Interviewer: The target is a TNFR-Cys domain-containing protein from Callorhinchus milii.

Target sequence: MGLNPGFLLFFTWPLVDVMTVDDCQEHEYWAEGGNCVACKECGAGLELSQDCGFGTGGDGQCVRCGHNRYKETWGFGKCKRCLSCSLFNRLQKSNCTALSNSVCGDCLVG

Starting minibinder: QQIQLLQILAYLLEQLQQGKISPQAALAVLRYIIRQGGLEEYREEFEEIVEAANFDDEDDVSYKLRMLIKRMIRKIRKRIRAAAQ

Co-folded model of the target and the binder:
Amino acid sequence: MGLNPGFLLFFTWPLVDVMTVDDCQEHEYWAEGGNCVACKECGAGLELSQDCGFGTGGDGQCVRCGHNRYKETWGFGKCKRCLSCSLFNRLQKSNCTALSNSVCGDCLVG
Amino acid sequence: QQIQLLQILAYLLEQLQQGKISPQAALAVLRYIIRQGGLEEYREEFEEIVEAANFDDEDDVSYKLRMLIKRMIRKIRKRIRAAAQ
């Protein structure tokens, strides 16, 4: 099974690294300077390109929400999947965009 | 023991990050780890994720699981450091 950068550091590093690395908080990563640094917050319609927190991750990039996903507010959160109004048997009054969820209208006629 | 538990959690995290394990399979493994690894303090957060899995999409559940696993890893690292005193 393939191993990758941040994960390998937890597995393959000696016990000294386990003892000397600070315990970064939920929205902090362990920077090369030997301290915890705040994860980047991204604006509406954007999410961080990789997971960040609890000492893992790094200085990532804010990237646009993927297809059928949205994020309405600034912050640490990930984009969420758009609501499908048809799954709830409703008309769609507005389309989902990277900035805002779908808005549903009246029931579809049976 | 604790190092072994750390290795298992780190492996599970990697599998979730790469999409090589489904969030549902990861939930099953984590339930066992929480009980057997002395991580019962995370049971409530874990069960909240289980309930959310009935409504959230797989990507959202996977993200929540990865964050929980990171928190558990942080706890185990603290246990290892304390034991070394």

Designer: All structures and binding effects here are computed predictions, not measurements.

Interviewer: Would the binder bind better or worse after Q7->Y and M67->V?

Designer: Worse, by prediction. Binder Q7 rests against target F11, and binder M67 against target F54. Neither replacement keeps a steady contact, and the pose shifts. Valine may be too short to reach the ring, though either mutation could be responsible.

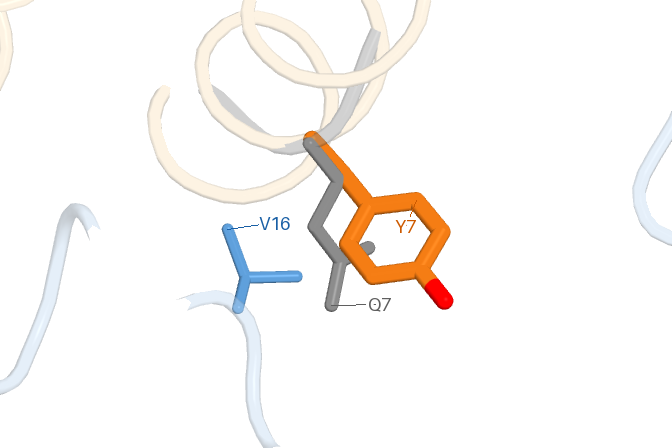
Q7->Y near target V16, with the old binder laid onto the new pose, the old side chain gray, the new one orange and the target blue. These views use one predicted model apiece and draw its polar contacts as dashes; the description keeps to bonds found in a majority of the models.

Interviewer: Evaluate R74->E with K78->R: better binder, worse binder, or equivalent?

Designer: A far worse binder, as modelled, with no reliable pose. Binder R74 and K78 both lie against target D23, and R74 also touches target F54 and hydrogen-bonds to the C24 backbone. A glutamate there probably repels the aspartate.

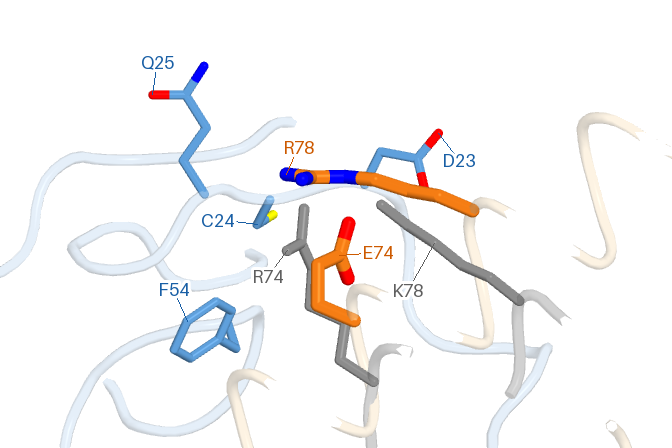
R74->E and K78->R with target D23, C24, Q25 and F54.

Interviewer: What happens to affinity with D57->E, Y63->E and K78->V?

Designer: Predicted affinity falls sharply, and the binder cannot be placed confidently. Originally, binder D57 forms a salt bridge with target R69, Y63 lies against target D51 and K78, and binder K78 meets target D23. Putting an acid near target D51 is one plausible problem.

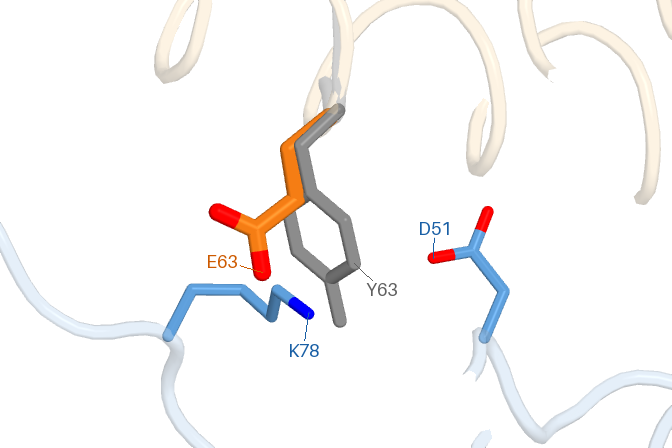
Y63->E laid onto the earlier pose, with target D51 and K78.

Interviewer: How do D60->Y, Y63->W and R74->V affect affinity?

Designer: Computed affinity increases, making this variant the running best. Binder position 60 gains a contact with target K80, while W63 covers target G77 and K78 instead of D51 and K78. Binder V74 keeps only target F54, and in the shifted pose binder F55 meets target F88. Aromatic rings may suit the lysines' long hydrocarbon stems, but no mutation earns the credit alone.

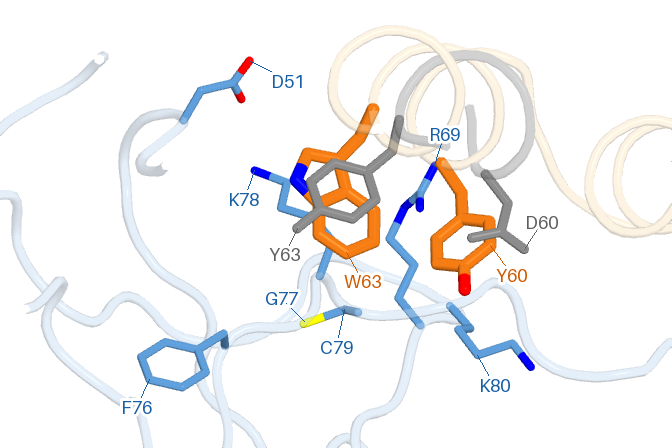
Y63->W and D60->Y with target residues including D51, G77, K78 and K80.

Interviewer: From there, is binding lower or higher after D56->S, D59->Q and R81->E?

Designer: Much lower, in the prediction, with no dependable pose. Binder D59 pairs with target R69, D56 grazes target R81, and the binder's own R81 has no steady partner. Removing acids that face those target arginines may explain it.

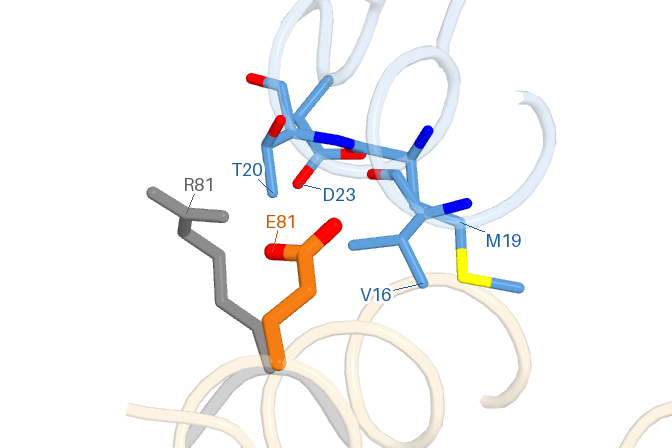
R81->E laid onto the earlier pose, with target V16, M19, T20 and D23.

Interviewer: Would it bind better or worse after D56->L, K70->E and R77->L?

Designer: Far worse is the prediction, and the pose becomes uncertain. Binder D56 and R77 only brush the target, but K70 pairs with target D51, lies against F54 and hydrogen-bonds to T56. Reversing that charge is the likeliest cause.

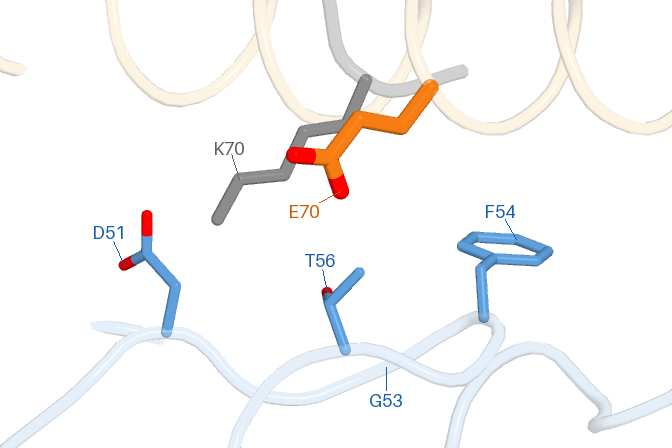
K70->E with target D51, G53, F54 and T56.

Interviewer: Do Y60->W, K70->Y and R81->Q make a better, worse or equivalent binder?

Designer: A worse one, as computed. Binder W60 keeps target K80 and adds K78, while binder position 81 stays unengaged. Binder Y70 retains target F54 but loses the bonds to D51 and T56, which the added packing apparently cannot replace.

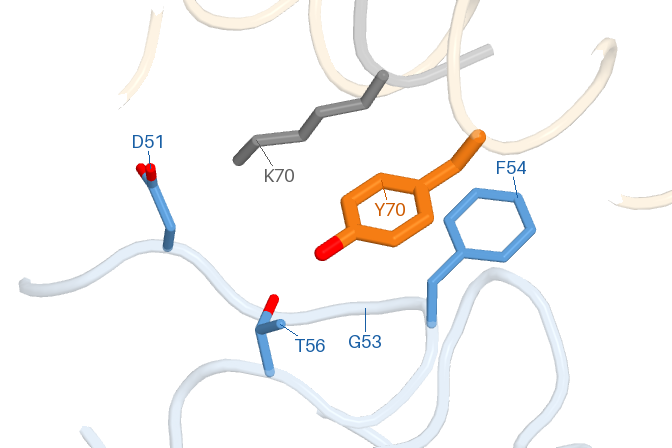
K70->Y with target D51, G53, F54 and T56.

Interviewer: What happens to affinity when Q7->A and D59->E are introduced?

Designer: Predicted affinity rises, and both join the running best. Binder Q7 has no steady contact by now, whereas A7 touches target L3. Binder E59 keeps the salt bridge to target R69 and also lies against it, despite the nearby like charge of target E47. As the pose shifts, binder L6 and A10 reach target P14, and binder Y11 reaches target F11. Either mutation could drive the gain.

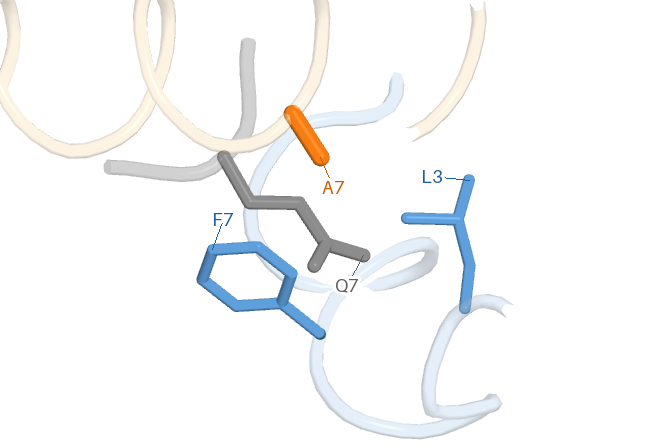
Q7->A with target L3 and F7.

Interviewer: Evaluate the effect of Q2->D and F46->Y on affinity.

Designer: No discernible effect is predicted, so neither is kept. Neither binder position holds the target before or after. Elsewhere, binder I73 gains target V18, while other contacts lapse, including binder L6 with target P14.

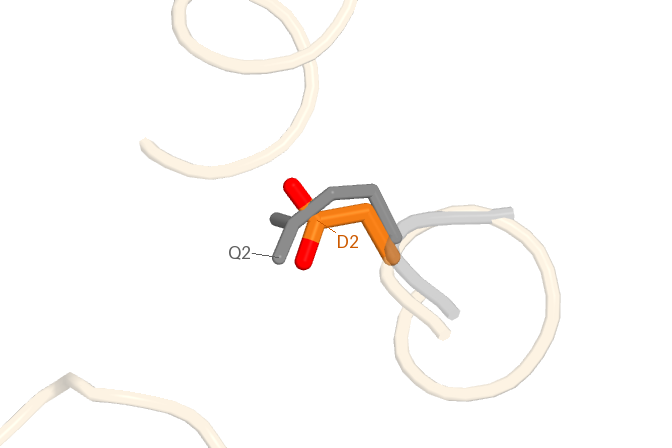
Q2->D, with no target residue close enough to draw.

Interviewer: Is binding lower or higher after E14->D and I69->T?

Designer: Lower, as modelled. Binder E14 lies against target F10 and F11, which the shorter aspartate no longer holds, and neighbouring first-helix contacts vanish as the pose moves. Binder position 69 has no steady target contact either way, though it could act through the fold.

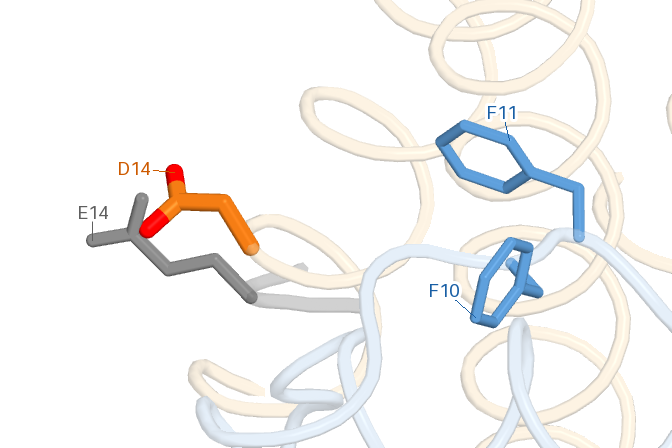
E14->D with target F10 and F11.

Interviewer: Would binding be better or worse after Q4->T, D57->W and R81->Y?

Designer: Worse, the prediction says. In the running best, binder Q4 hydrogen-bonds to the backbone of target M1, and binder D57 engages target R69 and R81. The binder's R81 now touches target V18 and M19 and pairs with D23. All these contacts disappear, and the lost salt bridges may matter most.

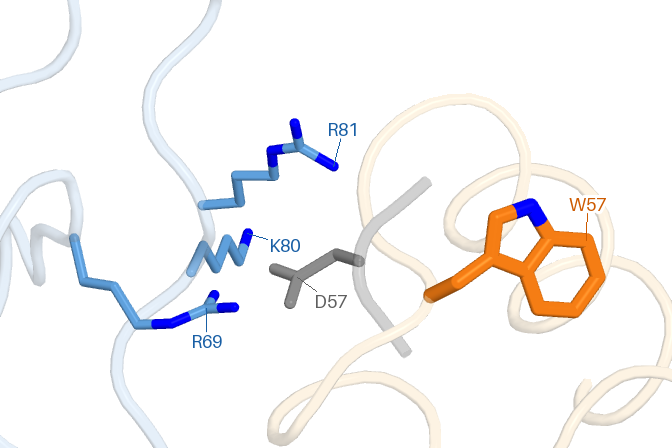
D57->W with target R69, K80 and R81.

Interviewer: Evaluate L13->P, R66->L and K70->D: better, worse, or equivalent?

Designer: A far worse binder is expected, with no trustworthy pose. Binder R66 and K70 both pair with target D51, so this removes one positive charge and reverses the other. Binder L13 only grazes target W13, but proline could also disrupt its helix.

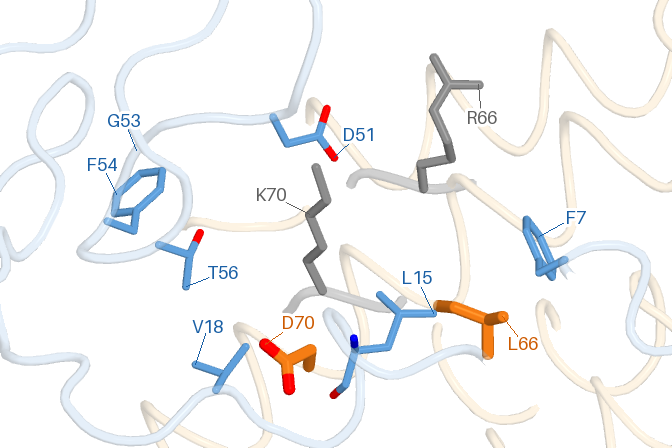
K70->D and R66->L with target residues including D51, F54 and T56.

Interviewer: What happens to affinity with Q4->I, W63->Y and R81->I?

Designer: Computed affinity falls. Binder Y63 meets target G77 and K78 just as tryptophan does, so suspicion rests on the isoleucines. Binder I4 loses target M1, and I81 loses target V18, M19 and D23. The first helix also sheds packing as the pose shifts.

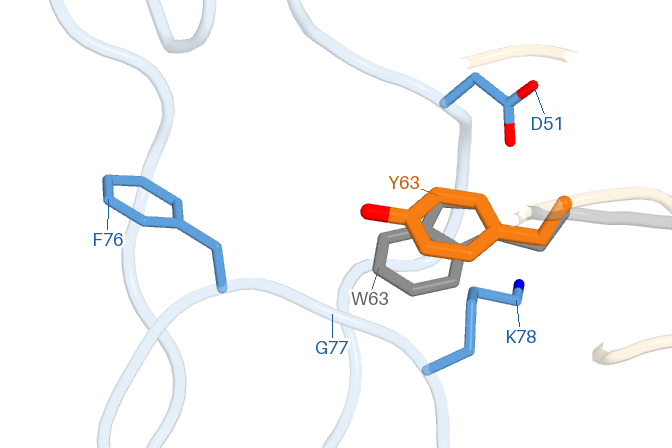
W63->Y with target D51, F76, G77 and K78.

Interviewer: What effect do W63->D and R71->Y have on affinity?

Designer: Predicted affinity decreases greatly. Binder D63 keeps target K78 but loses G77 and brings a negative charge close to target D51. Binder Y71 still touches target F54 but gives up the salt bridge to E26. Both mutations plausibly spoil the charge match.

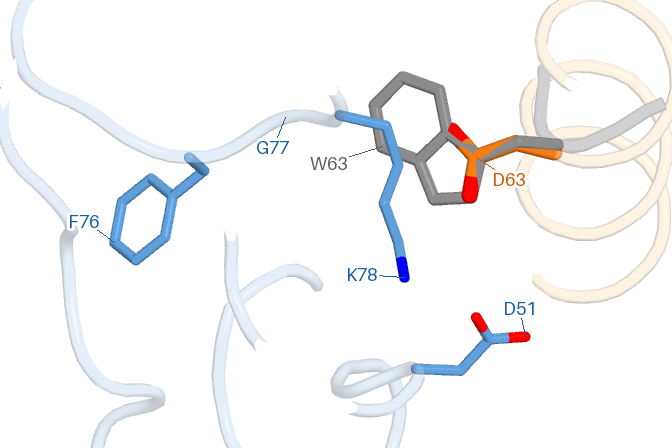
W63->D with target D51, F76, G77 and K78.

Interviewer: Is binding lower or higher after A7->V, E59->W and R77->T?

Designer: Much lower, by prediction. Binder position 7 trades target L3 for L15. Binder W59 touches target R69 without a salt bridge, and T77 touches target D22 where arginine paired with D23. Binder K70 also loses its bridge to target D51, so weaker charge pairing seems a likely cause.

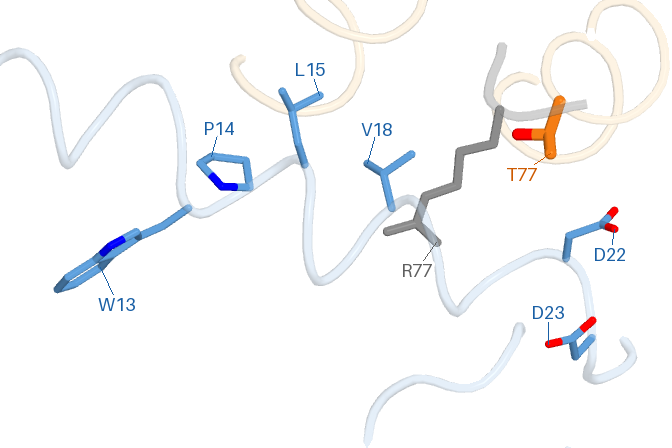
R77->T with target residues including V18, D22 and D23.

Interviewer: Would it bind better or worse after I3->D, L13->P and R81->G?

Designer: Worse, as modelled. Binder position 3 stays unengaged, P13 loses a faint touch on target W13, and G81 gives up target V18, M19 and D23. The pose shifts, and proline and glycine may also loosen their helices.

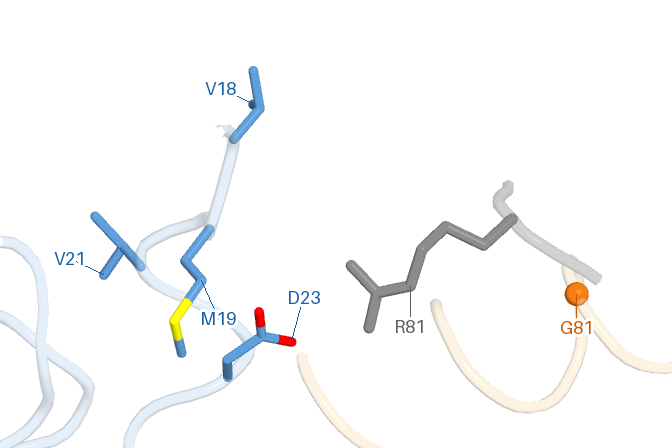
R81->G with target V18, M19, V21 and D23.

Interviewer: Are I3->E, W63->Y and K70->R together better, worse, or equivalent?

Designer: Equivalent in predicted binding, so the running best stands. Binder position 3 remains free, Y63 keeps target G77 and K78, and R70 keeps target D51, F54 and T56, minus the hydrogen bond to T56. Preserving the ring and the positive charge seems sufficient, though new contacts with target D22 may offset losses along the binder's first helix.

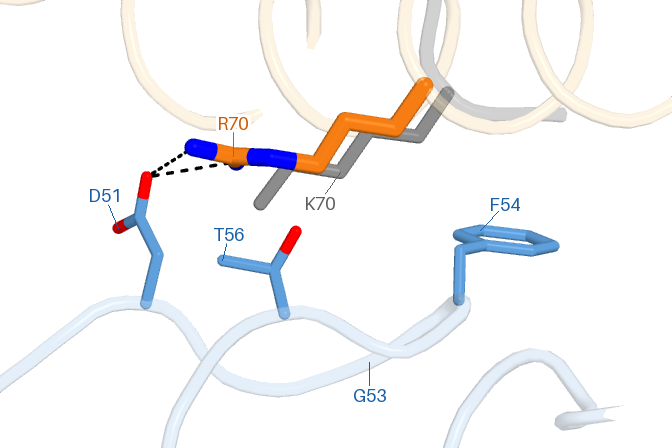
K70->R with target D51, G53, F54 and T56.

Interviewer: What happens to affinity with I33->A, Q36->R and E45->H?

Designer: Predicted affinity rises, and this becomes the running best. These positions in the binder's second and third helices have no steady target contact before or after, so direct contacts don't explain it. In the shifted pose, binder D56 pairs with target K80, Y60 gains target K78 and V74 gains target D22, while first-helix packing on target P14 and F11 disappears.

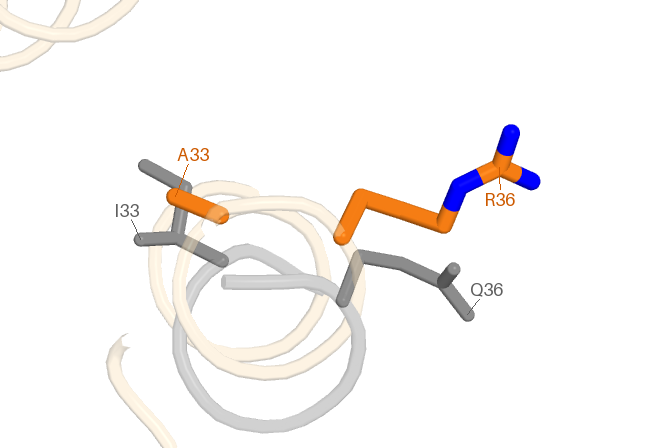
I33->A and Q36->R, with no target residue close enough to draw.

Interviewer: Evaluate the effect of K20->E and D56->G on affinity.

Designer: Computed affinity decreases. Binder loop position 20 has no steady partner either way. Binder G56 makes a backbone hydrogen bond to target R81 but loses the salt bridge to K80, possibly a poor trade. The pose moves, and binder V74 and K78 leave target D22.

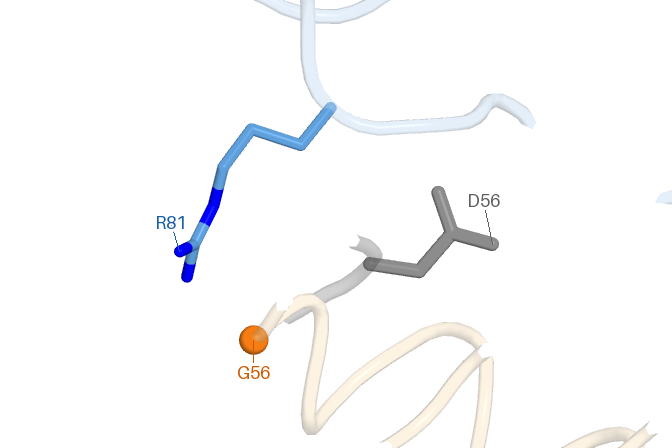
D56->G near target R81, with the old binder laid onto the new pose.

Interviewer: Which design is best overall?

Designer: The one carrying Q7->A, I33->A, Q36->R, E45->H, D59->E, D60->Y, Y63->W and R74->V. It is predicted to bind far better than the start, with a confidently modelled interface.

Final sequence: QQIQLLAILAYLLEQLQQGKISPQAALAVLRYAIRRGGLEEYREHFEEIVEAANFDDEEYVSWKLRMLIKRMIVKIRKRIRAAAQ

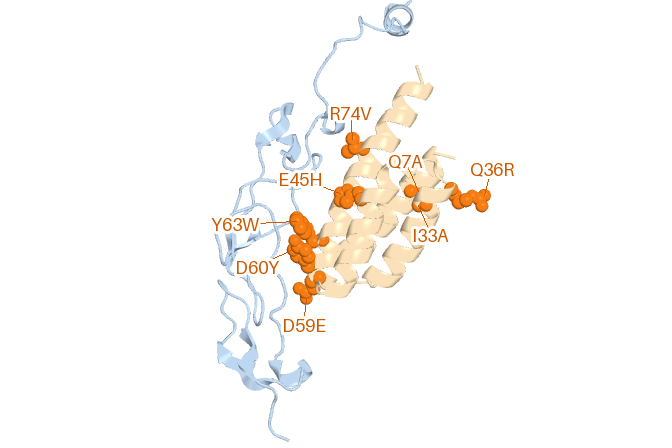
The final complex, with the target pale blue, the binder pale orange and side chains that differ from the start as orange spheres.

Interviewer: What does this target want from a binder?

Designer: The predictions favor an interface carried by the binder's fourth helix and the loop before it. It begins with acids: binder D56 facing target K80, and D57 and E59 facing target R69. Aromatic rings follow, with binder Y60 against target K78 and K80, and tryptophan or tyrosine at 63 against target G77 and K78.

Further along, they favor positive charge: binder R66 and lysine or arginine at 70 for target D51, R71 for target E26, and R77 and R81 for target D22 or D23. Binder M67, K70 and R71 gather around target F54, while valine serves at binder position 74.

They disfavor acids at binder positions 63, 70 and 74, uncharged replacements for the salt-bridging residues, and proline or glycine within helices, though each lesson is inferred from combined mutations. First-helix packing appears dispensable, since the best design does without it.